Biochemist: The target is muconolactone Delta-isomerase from Streptomyces: MQFLVIGKYTEPGTLLPEDRMPTLINDRVLPALETLAQWEEKGETVKAGGIFAGQRVGAFFLEAESGEEVGQLLSSLPFWHDVTWEVTPMQSFRSTIERELHVLEQAQAGAS

The starting minibinder is: SEELRERLRDLLAELEAAEEEAEENGGSSSSYRRLASAKIASVEAALKRGSEYAMREAIEFAERFFAQ

The two are predicted to dock like this:
């Protein structure tokens, strides 16, 4: 099952001392982005994704079987608490075609 | 440091074994195999980064896989 994930990075630096910024980048941001990059490169967990050009907003297609699995995957990212997450489950185009064909069959049978 | 790296390498080996076993048993479409695969990537990223915080977080994340 595929989910569209959109994450907006909330800048902790506006709420934290400036001398903590290099540590936050090294401890949270870079490990999280490296993890997402590896997930995409492997092609099982992240099918495609990236960062909106010129923004601190990322979007990617996450493969999971449930909302529970989505939570386990996203909460494993070191910047989990720093990101505002929006998660929307998606249906494939092929499954949508199958649904519409079934609707068509029912309408045709009822017309007889 | 080196203790954290050693623990992560041990967890990596355990995760790789778990992923392989799940694939051989035909349950490879399950959340279990997919989570193992994703946690492998997370452990590798933490080892590459090498910060103590990142490694501790990766250890906790990987250990939860086995604590089911």
């Amino acid at each position: 099952m595929q989910f569209l994930v959109i994450g907006k990075y909330t800048e902790p630096g506006t709420l934290l001392p400036e001398d903590r910024m290099p540590t936050l980048i090294n401890d949270r941001v870079l490990p999280a982005l490296e993890t997402l990059a590896q997930w995409e490169e492997k092609g099982e967990t992240v099918k495609a994704g990236g960062i909106f050009a010129g923004q601190r907003v990322g979007a990617f297609f996450l493969e999971a079987e449930s909302g529970e699995e989505v939570g386990q995957l996203l909460s494993s990212l070191p910047f989990w608490h720093d990101v505002t997450w929006e998660v929307t489950p998606m249906q494939s185009f092929r499954s949508t075609i199958e649904r519409e064909l079934h609707v068509l069959e029912q309408a045709q049978a009822g017309a007889s | 440091s080196e203790e954290l790296r050693e623990r992560l390498r041990d967890l990596l080996a355990e995760l790789e074994a778990a992923e392989e076993e799940a694939e051989e048993n035909g349950g490879s479409s399950s959340s279990y195999r997919r989570l193992a695969s994703a946690k492998i990537a997370s452990v590798e990223a933490a080892l590459k980064r090498g910060s103590e915080y990142a490694m501790r977080e990766a250890i906790e994340f990987a250990e939860r896989f086995f604590a089911q």

Structural biologist: Every structure and binding outcome here comes from prediction, not measurement.

Biochemist: What does S37D do to the binder in the first trial?

Structural biologist: Computed binding goes down. S37, on helix 2, hydrogen-bonds to the target's K42 and E44, whereas the aspartate version has no reliable placement. A negative charge beside E44 may be the trouble. The starting design remains the template, the running best on which each trial builds.

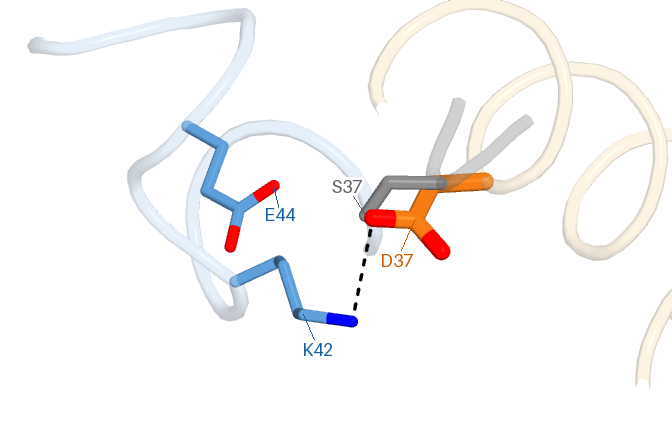
S37D near target K42 and E44, with the old side chain gray, the new one orange and target residues blue. Only one of the repeated predictions is pictured each time, with dashes for its possible hydrogen bonds; only those that persist from model to model count as bonds in the text.

Biochemist: And S30Y+R33N?

Structural biologist: That ranks worse. On helix 2, S30 only grazes the target's E65, but R33 forms a salt bridge with its E44. The mutant's docking is uncertain, and either added bulk or lost charge could be responsible.

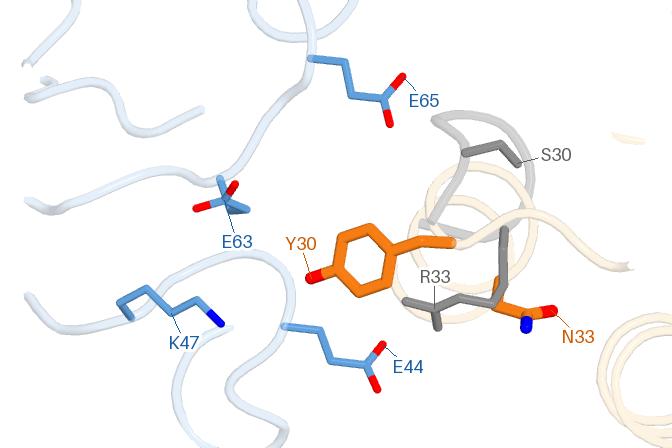
S30Y+R33N with target E44, K47, E63 and E65.

Biochemist: How does S42N fare?

Structural biologist: Computed binding is essentially unchanged. This helix 2 serine brushes the target's T35 and W39. Asparagine reaches the backbone of target S76 with a hydrogen bond, but to no evident benefit, so the template stays.

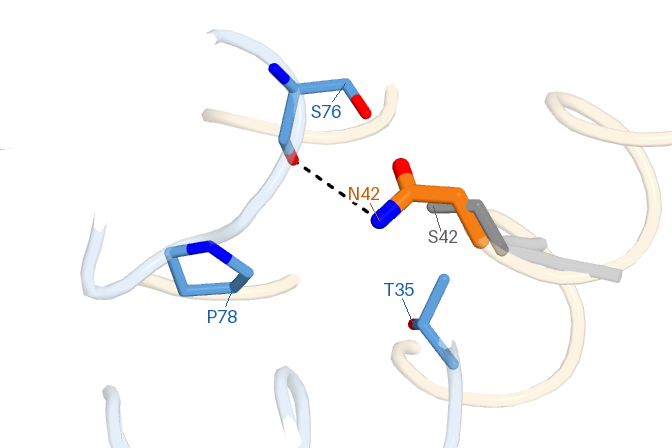
S42N with target T35, S76 and P78.

Biochemist: What about N25S?

Structural biologist: It ranks about level and is not kept. Neither side chain at this helix 1 position makes lasting contact with the target.

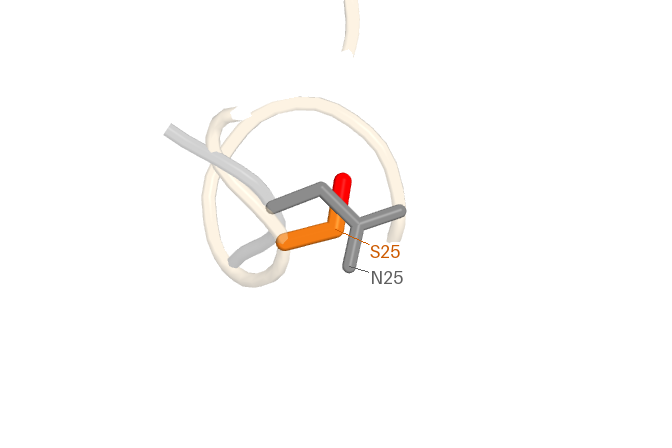
N25S, with no target residue close enough to draw.

Biochemist: And R33Q?

Structural biologist: Computed binding goes down. Glutamine is polar but neutral, so it cannot replace the salt bridge to target E44, and the binding mode becomes unclear. With nothing else changed, this suggests that arginine's charge or reach matters.

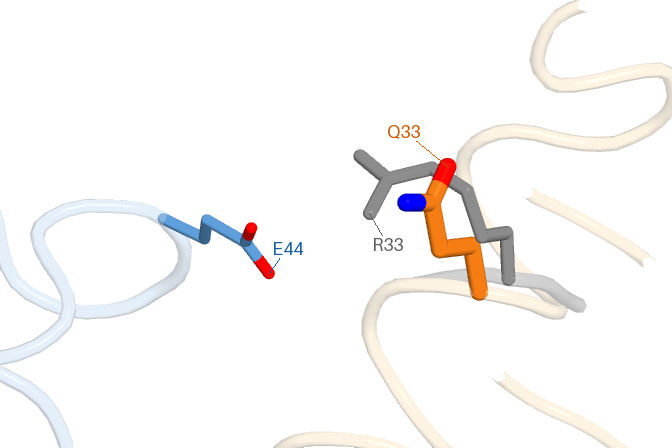
R33Q with target E44.

Biochemist: What comes of A45N+R64S?

Structural biologist: The pair ranks worse, with no dependable docking. A45 on helix 2 sits against the target's E34 and T35, while R64 on helix 3 just skims its S75. Asparagine might crowd the alanine's site, but the two effects cannot be separated.

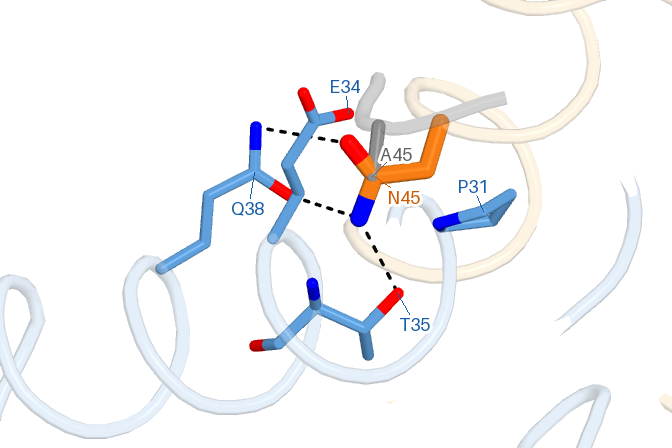
A45N with target P31, E34, T35 and Q38.

Biochemist: Next is R49Y.

Structural biologist: Computed binding goes up, making this the new template. At the end of helix 2, arginine lies against the target's N26, L30 and P31; tyrosine covers L30, P31 and E34. An aromatic ring probably suits that leucine and proline surface better. Elsewhere, binder Y53 gains contact with target P78, although S31 and S37 lose their hydrogen bonds to target E69 and K42, respectively.

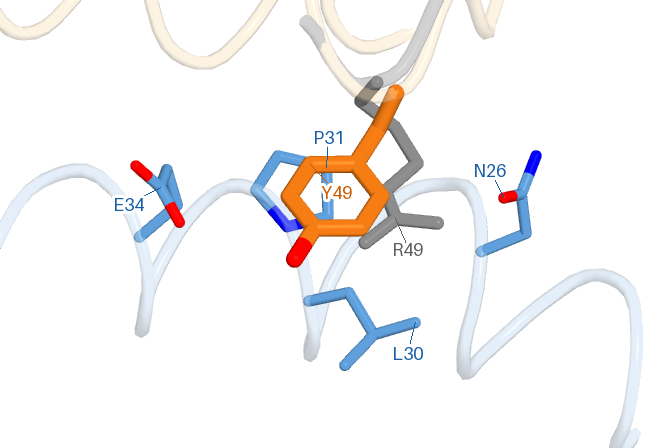
R49Y with target N26, L30, P31 and E34.

Biochemist: What happens with S42N+E57L?

Structural biologist: It ranks far better, and both mutations enter the template. N42 hydrogen-bonds to the target's S76. On helix 3, E57 has no persistent partner, but leucine settles against target S76 and P78, plausibly burying nonpolar surface. Binder Y49 also gains a backbone hydrogen bond with target N26. S42N alone was neutral earlier, which hints at the leucine, but E57L is not tested alone and the two may cooperate.

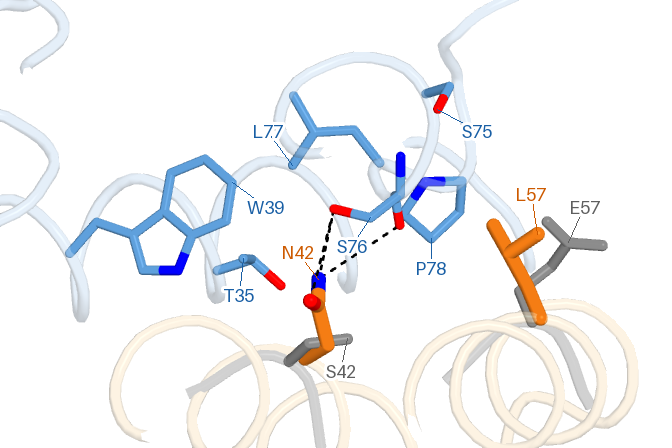
S42N+E57L with target T35, W39, S75, S76, L77 and P78.

Biochemist: How about A54H?

Structural biologist: Computed binding goes down sharply. Like the alanine on helix 3, histidine touches the target's P31 and P78. However, the binder loses the contact of A45 with P31, the bond from Y49 to target N26 and the salt bridge from E19 to target K42. The larger ring may wedge the surfaces apart.

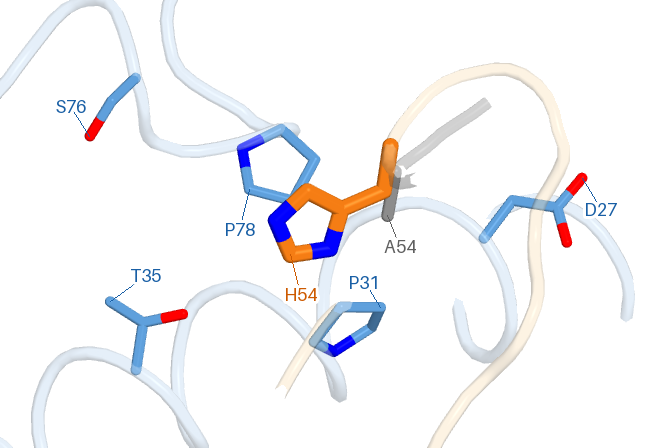
A54H with target D27, P31, T35, S76 and P78.

Biochemist: And S37E+V43A?

Structural biologist: That ranks much worse. In this template S37 only skims the target's K42 and E44. Glutamate forms a salt bridge with K42, but binder E19 loses its own, so the charge pair seems merely exchanged. Binder L57 also leaves target S76. Position 43 stays off the interface, though shrinking it could affect the fold, so the cause is unresolved.

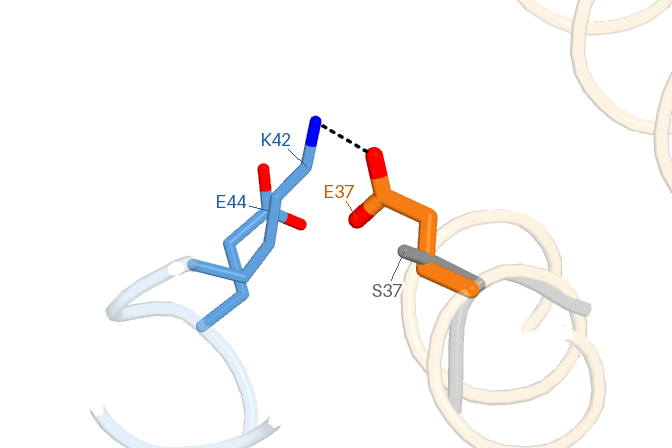
S37E with target K42 and E44.

Biochemist: What does R34I do?

Structural biologist: There is a large drop in computed binding. R34 on helix 2 pairs with the target's E65, and with isoleucine the complex is no longer well defined. A branched hydrocarbon is presumably a poor partner for this acidic patch.

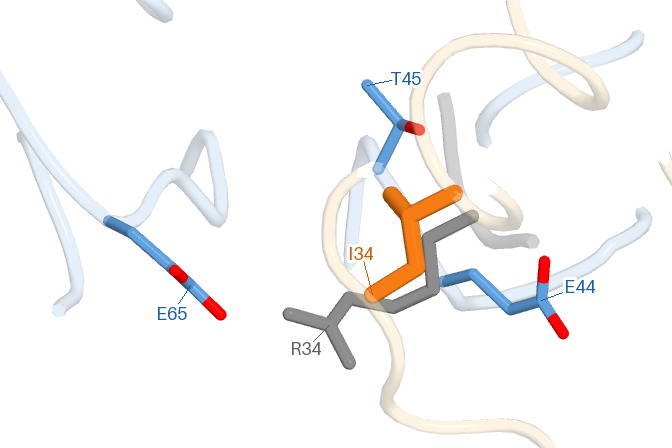
R34I with target E44, T45 and E65.

Biochemist: Then A54W?

Structural biologist: It ranks far worse. Alanine fits against the target's P31 and P78, while tryptophan leaves the binder without a convincing placement. Taken with the histidine result, this suggests there is little room by those prolines.

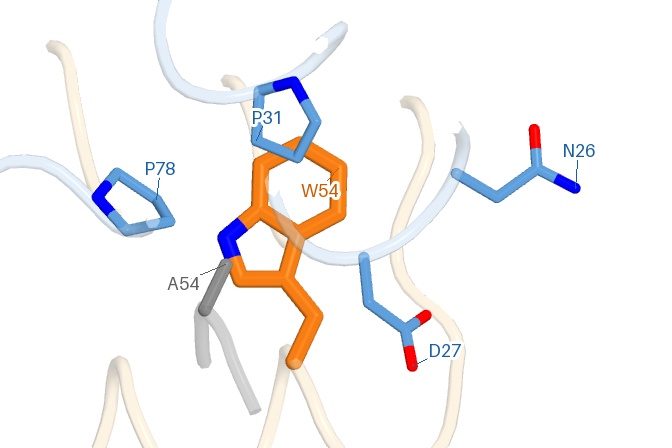
A54W with target N26, D27, P31 and P78.

Biochemist: Where does Y49E land?

Structural biologist: It ranks much worse than the template. Glutamate still touches the target's L30 and P31, but the backbone bond with N26 disappears, and a negative charge now sits near target E34. Repulsion and loss of the ring probably both contribute.

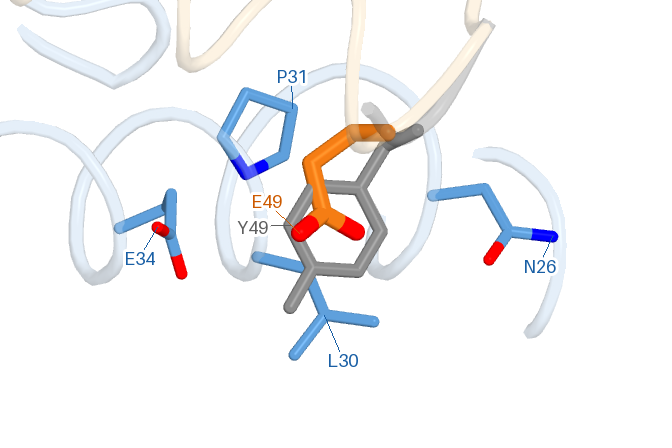
Y49E with target N26, L30, P31 and E34.

Biochemist: And A45Y?

Structural biologist: Computed binding goes down steeply. Alanine nestles against the target's P31, E34 and T35, and the tyrosine version finds no clear binding mode. As the earlier asparagine pair hinted, space here looks tight.

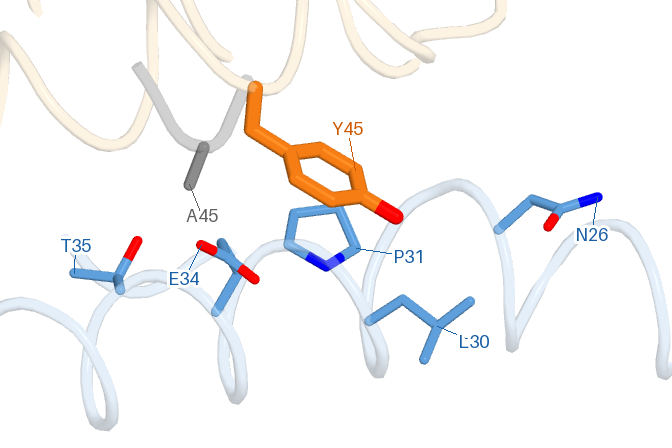
A45Y with target N26, L30, P31, E34 and T35.

Biochemist: What about A38Y?

Structural biologist: This ranks far worse. A38, on helix 2, rests against the target's W39 and makes a backbone hydrogen bond with it. Tyrosine keeps the bond but trades the packing for target T45 and L73, and hydrogen-bonds to the backbone of target E63. Binder Y49 loses its bond with target N26, so accommodating the ring may shift the helix.

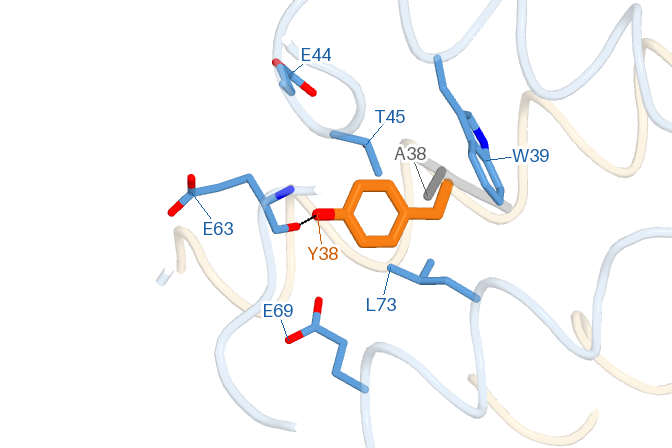
A38Y with target W39, E44, T45, E63, E69 and L73.

Biochemist: How does E6R turn out?

Structural biologist: Computed binding goes up, and the template takes this mutation. Neither residue at this helix 1 position engages the target, so contacts do not explain it. Making the binder less negative toward an acidic target is one possibility.

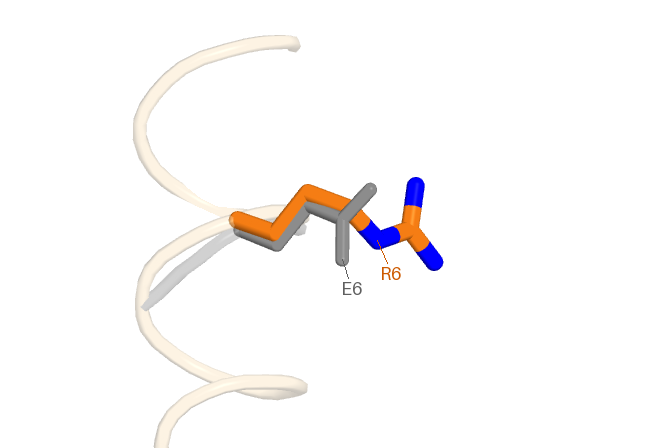
E6R, with no target residue close enough to draw.

Biochemist: What follows from R33E+Y53N?

Structural biologist: It ranks much worse, and the docking becomes uncertain. R33 pairs with the target's E44, despite lying near its K42, and glutamate would turn that attraction into repulsion. On helix 3, asparagine removes the ring lying against target R28 and P78. Either could hurt.

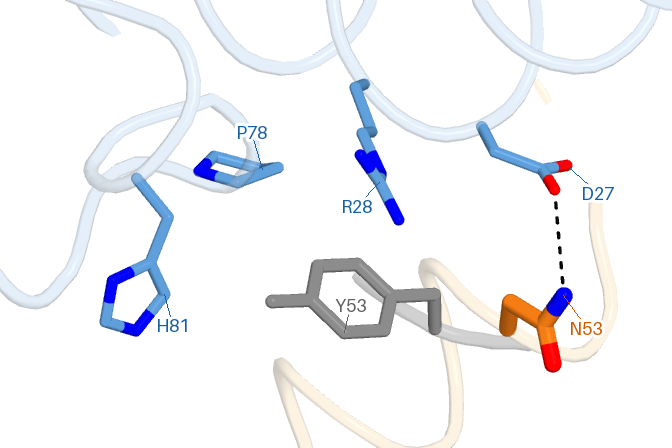
Y53N with target D27, R28, P78 and H81.

Biochemist: And A38V+E44I?

Structural biologist: Computed binding goes down a long way. Valine keeps the contacts with target W39 and adds T45 and L73, while isoleucine rests on target Q38, which the binder's E44 hardly reaches. Yet binder L35 loses target E69, and F61 loses target S75. Crowding at 38 would fit the tyrosine result, but neither mutation is isolated.

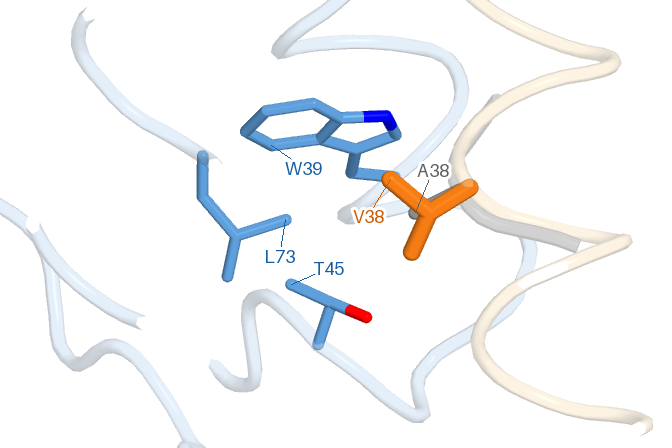
A38V with target W39, T45 and L73.

Biochemist: What does K48P do?

Structural biologist: It ranks far worse, with no trustworthy placement. K48 lies along the target's E34 and forms a salt bridge with it. Proline removes the charge and, lacking a backbone NH, probably distorts helix 2.

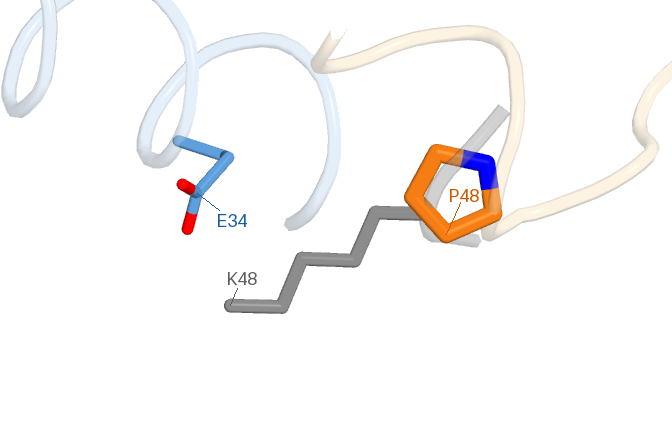
K48P with target E34.

Biochemist: Which design is best overall?

Structural biologist: The one carrying E6R+S42N+R49Y+E57L, which ranks far better than the start and has a confidently predicted interface: SEELRRRLRDLLAELEAAEEEAEENGGSSSSYRRLASAKIANVEAALKYGSEYAMRLAIEFAERFFAQ

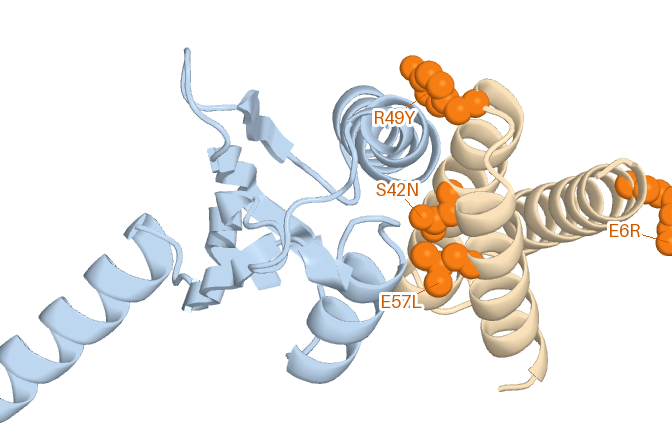
The final complex, with the target pale blue, the binder pale orange and side chains that differ from the start as orange spheres.

Biochemist: So what does this target want from a binder?

Structural biologist: The predictions favor an interface carried by helices 2 and 3. Positive side chains suit the acidic patches: binder R33 meets target E44, R34 meets E65 and E69, and K48 meets E34. Tyrosine at 49 suits the target's L30 and P31. Leucine at 57 and asparagine at 42 are favored together around target S76 and P78, with binder Y53 and F61 lining the same region. Arginine at 6 is preferred for unclear reasons.

Small residues are favored at 38, 45 and 54, where alanines sit close against the target's W39, P31 and P78. The predictions argue against bulk at those sites, even when it adds contacts, and against acids at 37 or 49, removing the arginines at 33 or 34, and proline at 48.